User: The target is an N-acetyltransferase domain-containing protein from Actinomycetes.

Target sequence: MAGIEKNTSSTPVSDIGPLADPVGESLRHRHAHLARRFGRASAYRSGVATFAAVDSDQDPRRWDDLAQLVGPGELADMFSSTAEPPADWEPVFHLDGFQMIYDDDEPWGHASVDVVELGSKDVPAMLDLVALTRPGPFFPQTPEMGTYIGIREDGALVAMAGERLRPPGWTEISAVCTAPGARGRGYASQLVTALVTSIMARGDRPFLHVIKSNTAAVSLYERLGFRVREQVTFRGFRIPPAPHTQEQ

Starting minibinder: MTEEEKEEYKKLLKEYIKELIEEFGLSPEEIKKIFFIPVDSDSEDDLKLFMKPFQIYLQFANPFRNQ

Predicted starting complex, target first:
Amino acid sequence: MAGIEKNTSSTPVSDIGPLADPVGESLRHRHAHLARRFGRASAYRSGVATFAAVDSDQDPRRWDDLAQLVGPGELADMFSSTAEPPADWEPVFHLDGFQMIYDDDEPWGHASVDVVELGSKDVPAMLDLVALTRPGPFFPQTPEMGTYIGIREDGALVAMAGERLRPPGWTEISAVCTAPGARGRGYASQLVTALVTSIMARGDRPFLHVIKSNTAAVSLYERLGFRVREQVTFRGFRIPPAPHTQEQ
Amino acid sequence: MTEEEKEEYKKLLKEYIKELIEEFGLSPEEIKKIFFIPVDSDSEDDLKLFMKPFQIYLQFANPFRNQ
């Protein structure tokens, strides 16, 4: 009888509002311990993530605060923020994508017996997998953002996925990667499904981001129960460089 | 940064652009819409900055890349 019980939780469906600025909402709330802050600006600590945010109050001093926090000449990775920087903040990248949310309110599954939770002792193996698969920026402290899970073959970590942004009521799935020799075995789907189950068991809703051109990933996530909530644009800007300090 | 170091950075950026075209199927026109800094800059700060957005793009494309 124990294995057939329905999840009867009455936890309310999470408010969509925090998804409009998931970096700022994470840094303000559940990732405040990972945040650097100055006035109206925030960013993740070095070694965690590259994301930054400004307050929504339209005060132009928020950009001066971000420049102080991140530094002149550096990249302000604004993620999906729609806030417009001053004209002298030079665009560096503009990448169209989708924000997708999990659209089923009932978590019926169990994690695969092959999926294991990764801890601090696994960080060297995770970094090796990142170096092999080159999924993008992943730092030694990135796993402090949330839970990481993986799949091992013959003692080697061959696939992983994790949690990233955590705006109130929501947890982002990210860092899904599979070693080349282990691809085609359904590992990405198993890891995502296990994270969906775990996130919903904690009372959050899963969400994720994918670039618009990655139609295979969009199709996979749709088959796993996700739907597009919003088209978003990921943007980064160069903070104006400091004037020369050399004396003439 | 020496002139030799600048040329090695420029070579690495061209290799990233080639990977985006060949492995991820982006056209040169799509790449120009995504990345705003000229690849032929001689500025050390520009060259170092260019690498970050290419890594960000690979992060979003990578989970299903057949590599």

All structures and effects on binding here are computed by a model, not measured. What does I34A/R65K do to the binder?

Expert: Predicted affinity is lower, and the start remains the reference. In the starting design, I34 rests against target L95 and pairs backbones with target H94, while R65 hydrogen-bonds to the backbone of target T133. The mutant cannot be placed reliably, so its contacts offer no explanation.

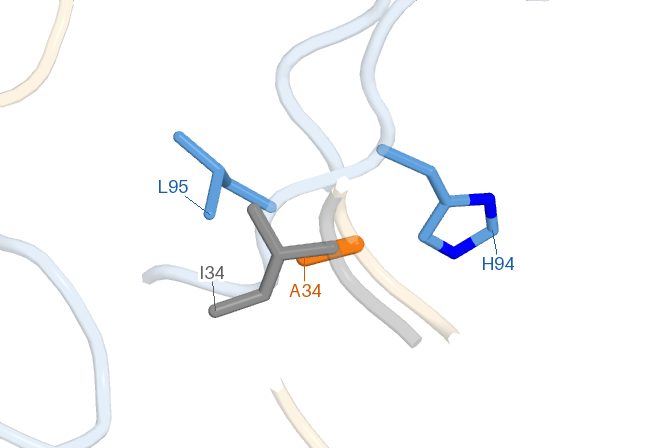
I34A beside target H94 and L95, with the old side chain gray, the new one orange and target residues blue. Dashes in these pictures mark polar contacts in a single prediction; the text follows the consensus of the predictions, so the two can differ.

User: What about L26N/R65L?

Expert: It is a poorer predicted binder, again with an uncertain placement. Binder L26 only grazes target S213 to begin with. Both mutants so far remove R65, which hints that arginine helps here despite the like charge of target R134, though neither changes it alone.

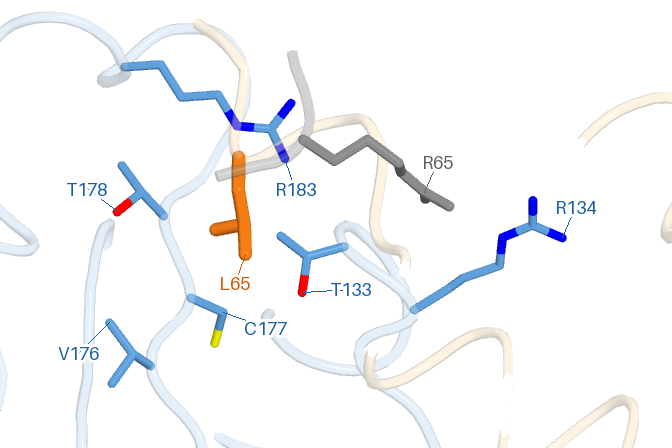
R65L, overlaid on the earlier design's pose, near target T133, R134 and V176.

User: And K52L/F64I?

Expert: Predicted affinity is about the same, so the reference stays. Binder L52 gives up lysine's salt bridge to target E74, keeps target L75 and adds T50 and P137. At binder position 64, isoleucine meets target N214 and A216, where phenylalanine lies against A217, L220 and Y221. Gains and losses may cancel.

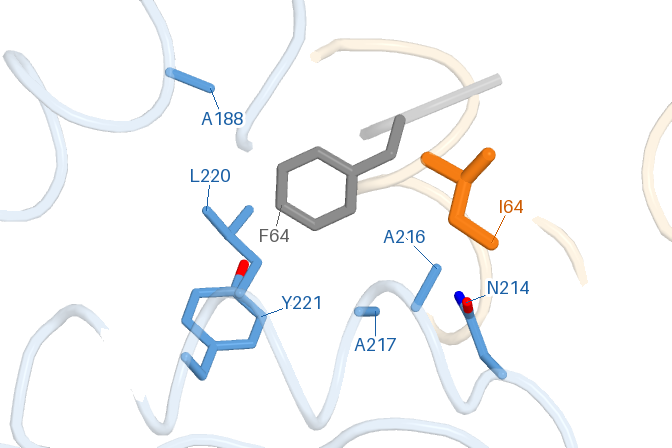
F64I among target N214, A216, A217, L220 and Y221.

User: How does F54Y/F64L fare?

Expert: It is expected to be a stronger binder and becomes the reference. Binder F54 has no lasting target contact, but tyrosine's hydroxyl allows a hydrogen bond to target R134. Binder L64 keeps target A217, L220 and Y221 and adds V176. The backbone of binder P63 also gains a bond to target N214, while Q59 loses its backbone bond to target P135. Either swap could be responsible.

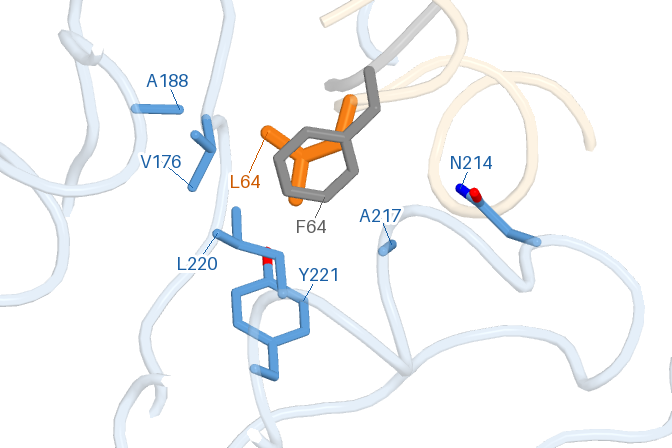
F64L with target V176, A217, L220 and Y221.

User: What happens with P53A/Q55D?

Expert: Predicted affinity is much higher, and both swaps carry forward. Binder A53 keeps proline's contact with target F93 but not V92, and D55 touches target G136 as well as P137. The hydrogen bonds just gained by binder Y54 and P63 disappear, so the contacts hardly explain the gain. One possibility is that replacing proline steadies the binder's third helix, since alanine supplies the backbone NH that proline lacks.

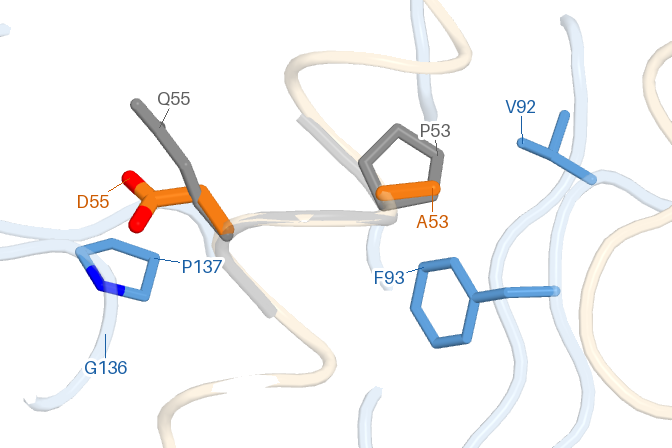
P53A and Q55D beside target V92, F93, G136 and P137.

User: And L13I/L64F?

Expert: This pair is predicted to stabilize the complex, making it the new reference. Binder position 13 makes no persistent target contact with either residue. Binder L64 by now touches only target L220 and Y221, whereas the restored phenylalanine also reaches V176, A188 and A217. Binder P63 regains its bond to target N214. The ring plausibly fills this hydrophobic patch better, although L13I could contribute indirectly.

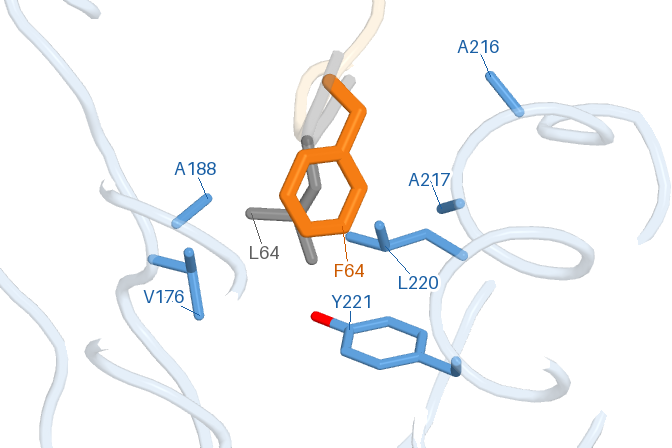
L64F amid target V176, A188, A217, L220 and Y221.

User: What does I34A/D45S give?

Expert: Predicted affinity is essentially unchanged, and neither swap is kept. Binder A34 loses target L95 but retains the backbone bond to H94, which needs no particular side chain. Binder position 45 stays at the fringe, near target R238. This tolerance suggests that R65K hurt the earlier I34A mutant, though the background differs.

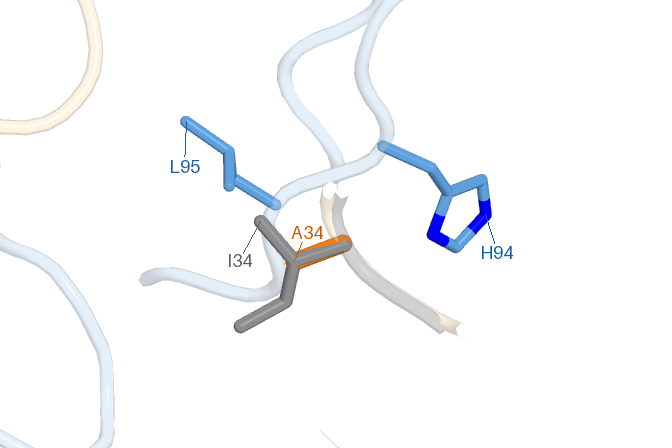
I34A next to target H94 and L95.

User: How about F35V/F60Y?

Expert: It is expected to be a far weaker binder. Binder position 35 only brushes the target either way. Binder F60, however, nestles among target F79, L95, H209, V210, I211 and F234. Tyrosine loses H209 and V210, and its backbone bonds to target I211 instead of N214. Binder P63 also lets go of N214. The added hydroxyl probably fits poorly in this largely nonpolar pocket.

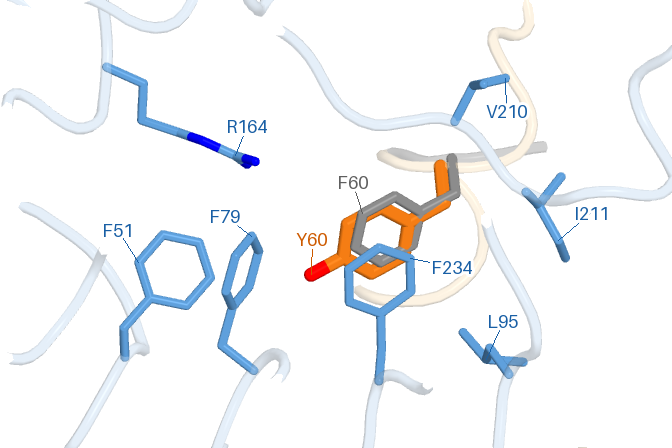
F60Y surrounded by target F79, L95, V210, I211 and F234.

User: And Q59H/F60Q?

Expert: Predicted affinity is lower. Binder H59 keeps glutamine's hydrogen bond to target R164 and adds bonds to S174 and the P135 backbone. Binder Q60 still touches target L95 and F234 but no longer lies against F79, H209, V210 or I211. The new polar bonds seem not to repay the loss of the ring.

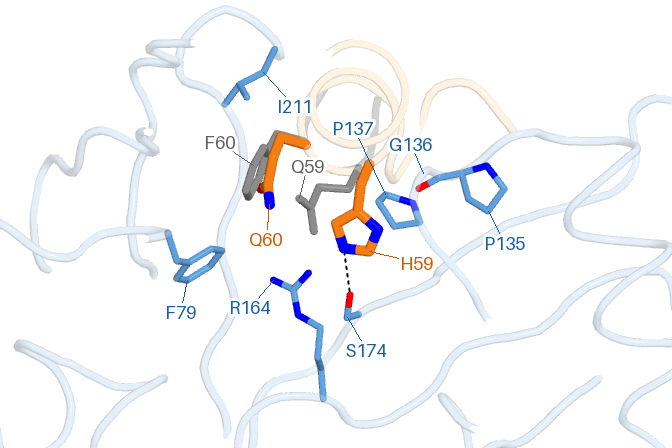
Q59H and F60Q near target F79, P135, R164, S174 and I211.

User: What comes of I34F/L49F?

Expert: The swaps are predicted to destabilize the complex greatly. Binder F34 keeps isoleucine's contacts, and F49 adds target E74 and V92 to leucine's L75 and R238. Farther away, binder F60 and P63 lose their bonds to target N214, and F64 leaves target A188. The extra bulk may shift the binder, so more local contact need not mean a better fit.

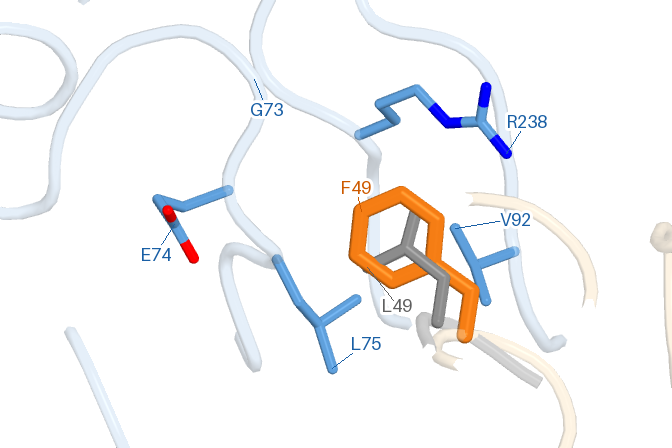
L49F against target E74, L75, V92 and R238.

User: And K33L/D45E?

Expert: It is neither a better nor a poorer predicted binder, so the reference holds. Before and after, binder position 33 just skims target H94, and position 45 skims target R238. Such peripheral sites appear to have some freedom.

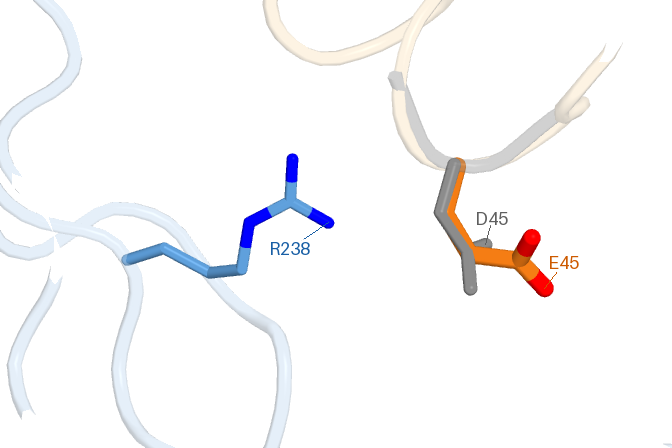
D45E near target R238.

User: What about L49D/Q59W?

Expert: Predicted affinity is far lower. Binder D49 forms a salt bridge with target R238 and touches V92, but abandons L75. Binder W59 spreads across target G136, P137, R164 and S174, hydrogen-bonding to S174 instead of R164. Binder F60 slips from target V210, and P63 from N214. A charge beside a nonpolar surface could be costly, as could the bulky indole.

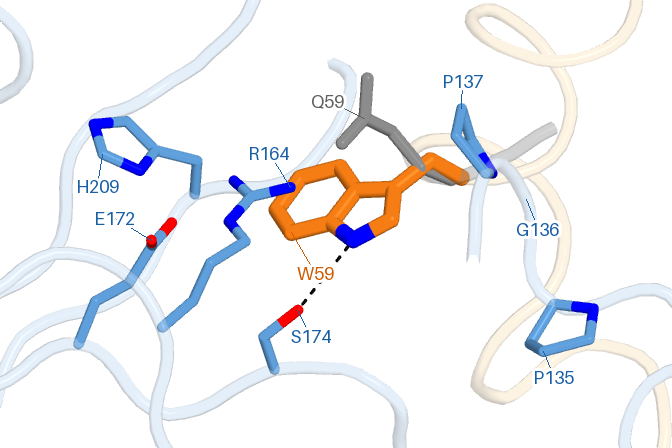
Q59W beside target G136, P137, R164 and S174.

User: How does L49V/P63E do?

Expert: It is a much poorer predicted binder. The shorter binder V49 keeps target L75 and trades R238 for V92. Binder E63 hydrogen-bonds to target Y221, giving up proline's backbone bond to N214. Binder D45 and N66 gain polar links, but F60 loses target F79 and H209. Disturbance of that pocket may matter most, and either swap could cause it.

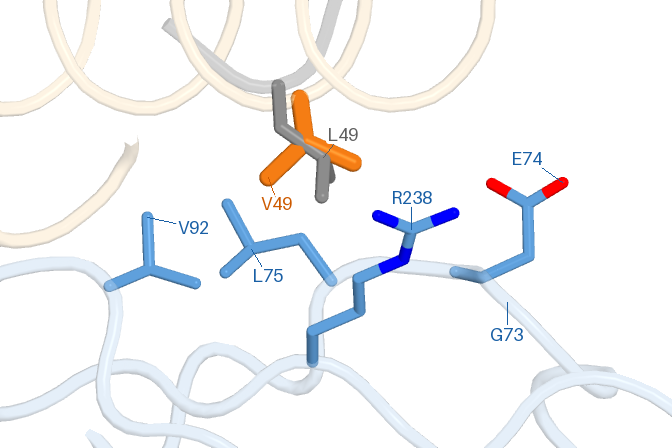
L49V with target L75, V92 and R238.

User: And E19R/F60A?

Expert: This mutant is expected to be a much weaker binder. Binder E19 forms a salt bridge with target R134, and arginine puts a like charge there instead. Binder A60 touches only target I211, leaving the pocket mostly empty, and binder Q59 and P63 lose their hydrogen bonds. Both repulsion and lost burial are plausible causes.

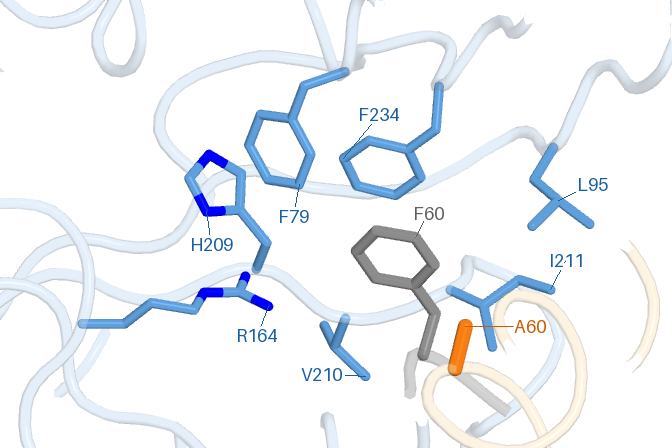
F60A among target F79, L95, H209, V210, I211 and F234.

User: What does E19K/L58Y do?

Expert: It is predicted to destabilize the complex. Binder K19 has no stable target contact, so the salt bridge to target R134 is gone. Binder Y58 leans on R134 as leucine does, while Q59 loses its bond to target R164. Together with E19R, this suggests that position 19 prefers an acid, though neither swap stands alone.

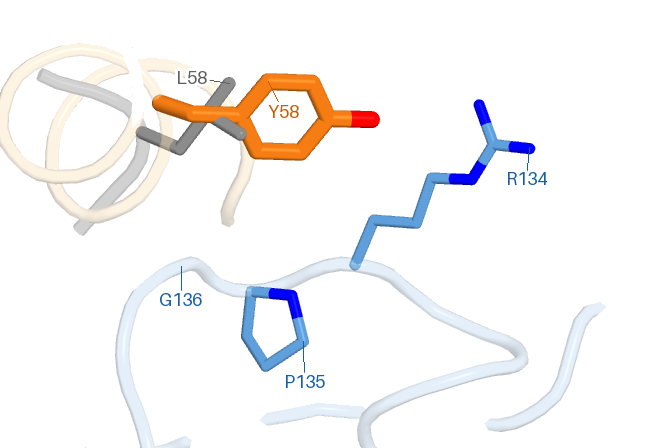
L58Y alongside target R134, P135 and G136.

User: Which design is best overall, and what does this target want?

Expert: The best is the reference reached with L13I/L64F, a far better predicted binder than the start, with a confidently modelled interface. Its net swaps are L13I/P53A/F54Y/Q55D, since position 64 returns to phenylalanine.

Final sequence: MTEEEKEEYKKLIKEYIKELIEEFGLSPEEIKKIFFIPVDSDSEDDLKLFMKAYDIYLQFANPFRNQ

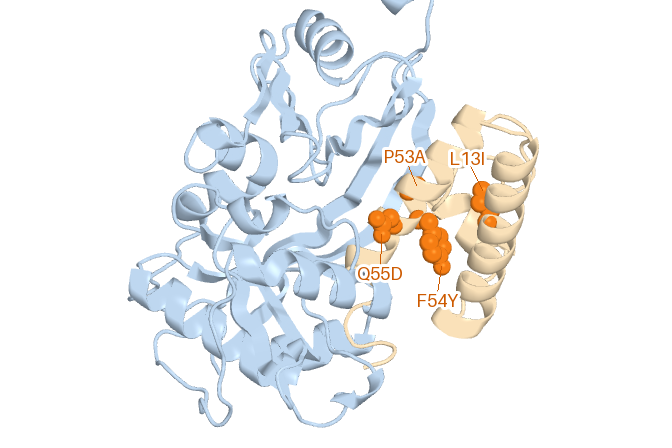
The final complex, with the target pale blue, the binder pale orange and side chains that differ from the start as orange spheres.

The predictions favor phenylalanine at binder position 60, in the pocket around target F79, L95, I211 and F234, and apparently also at 64, against target V176, A217, L220 and Y221, where aliphatic residues are tolerated too. They favor leucine at 49 beside target L75, an acid at 19 facing target R134, and A53 with D55 in the third helix. Binder I34 and F36 pair backbones with target H94 and V92, D46 and K52 form salt bridges with target R238 and E74, and the backbone at 60, 61 and 63 bonds to target N214.

Because the swaps come in pairs, what to avoid is an inference: a smaller or more polar residue at binder position 60, a larger, smaller or charged one at 49, a positive charge at 19, and possibly the loss of R65. Binder positions 33 and 45 look more forgiving.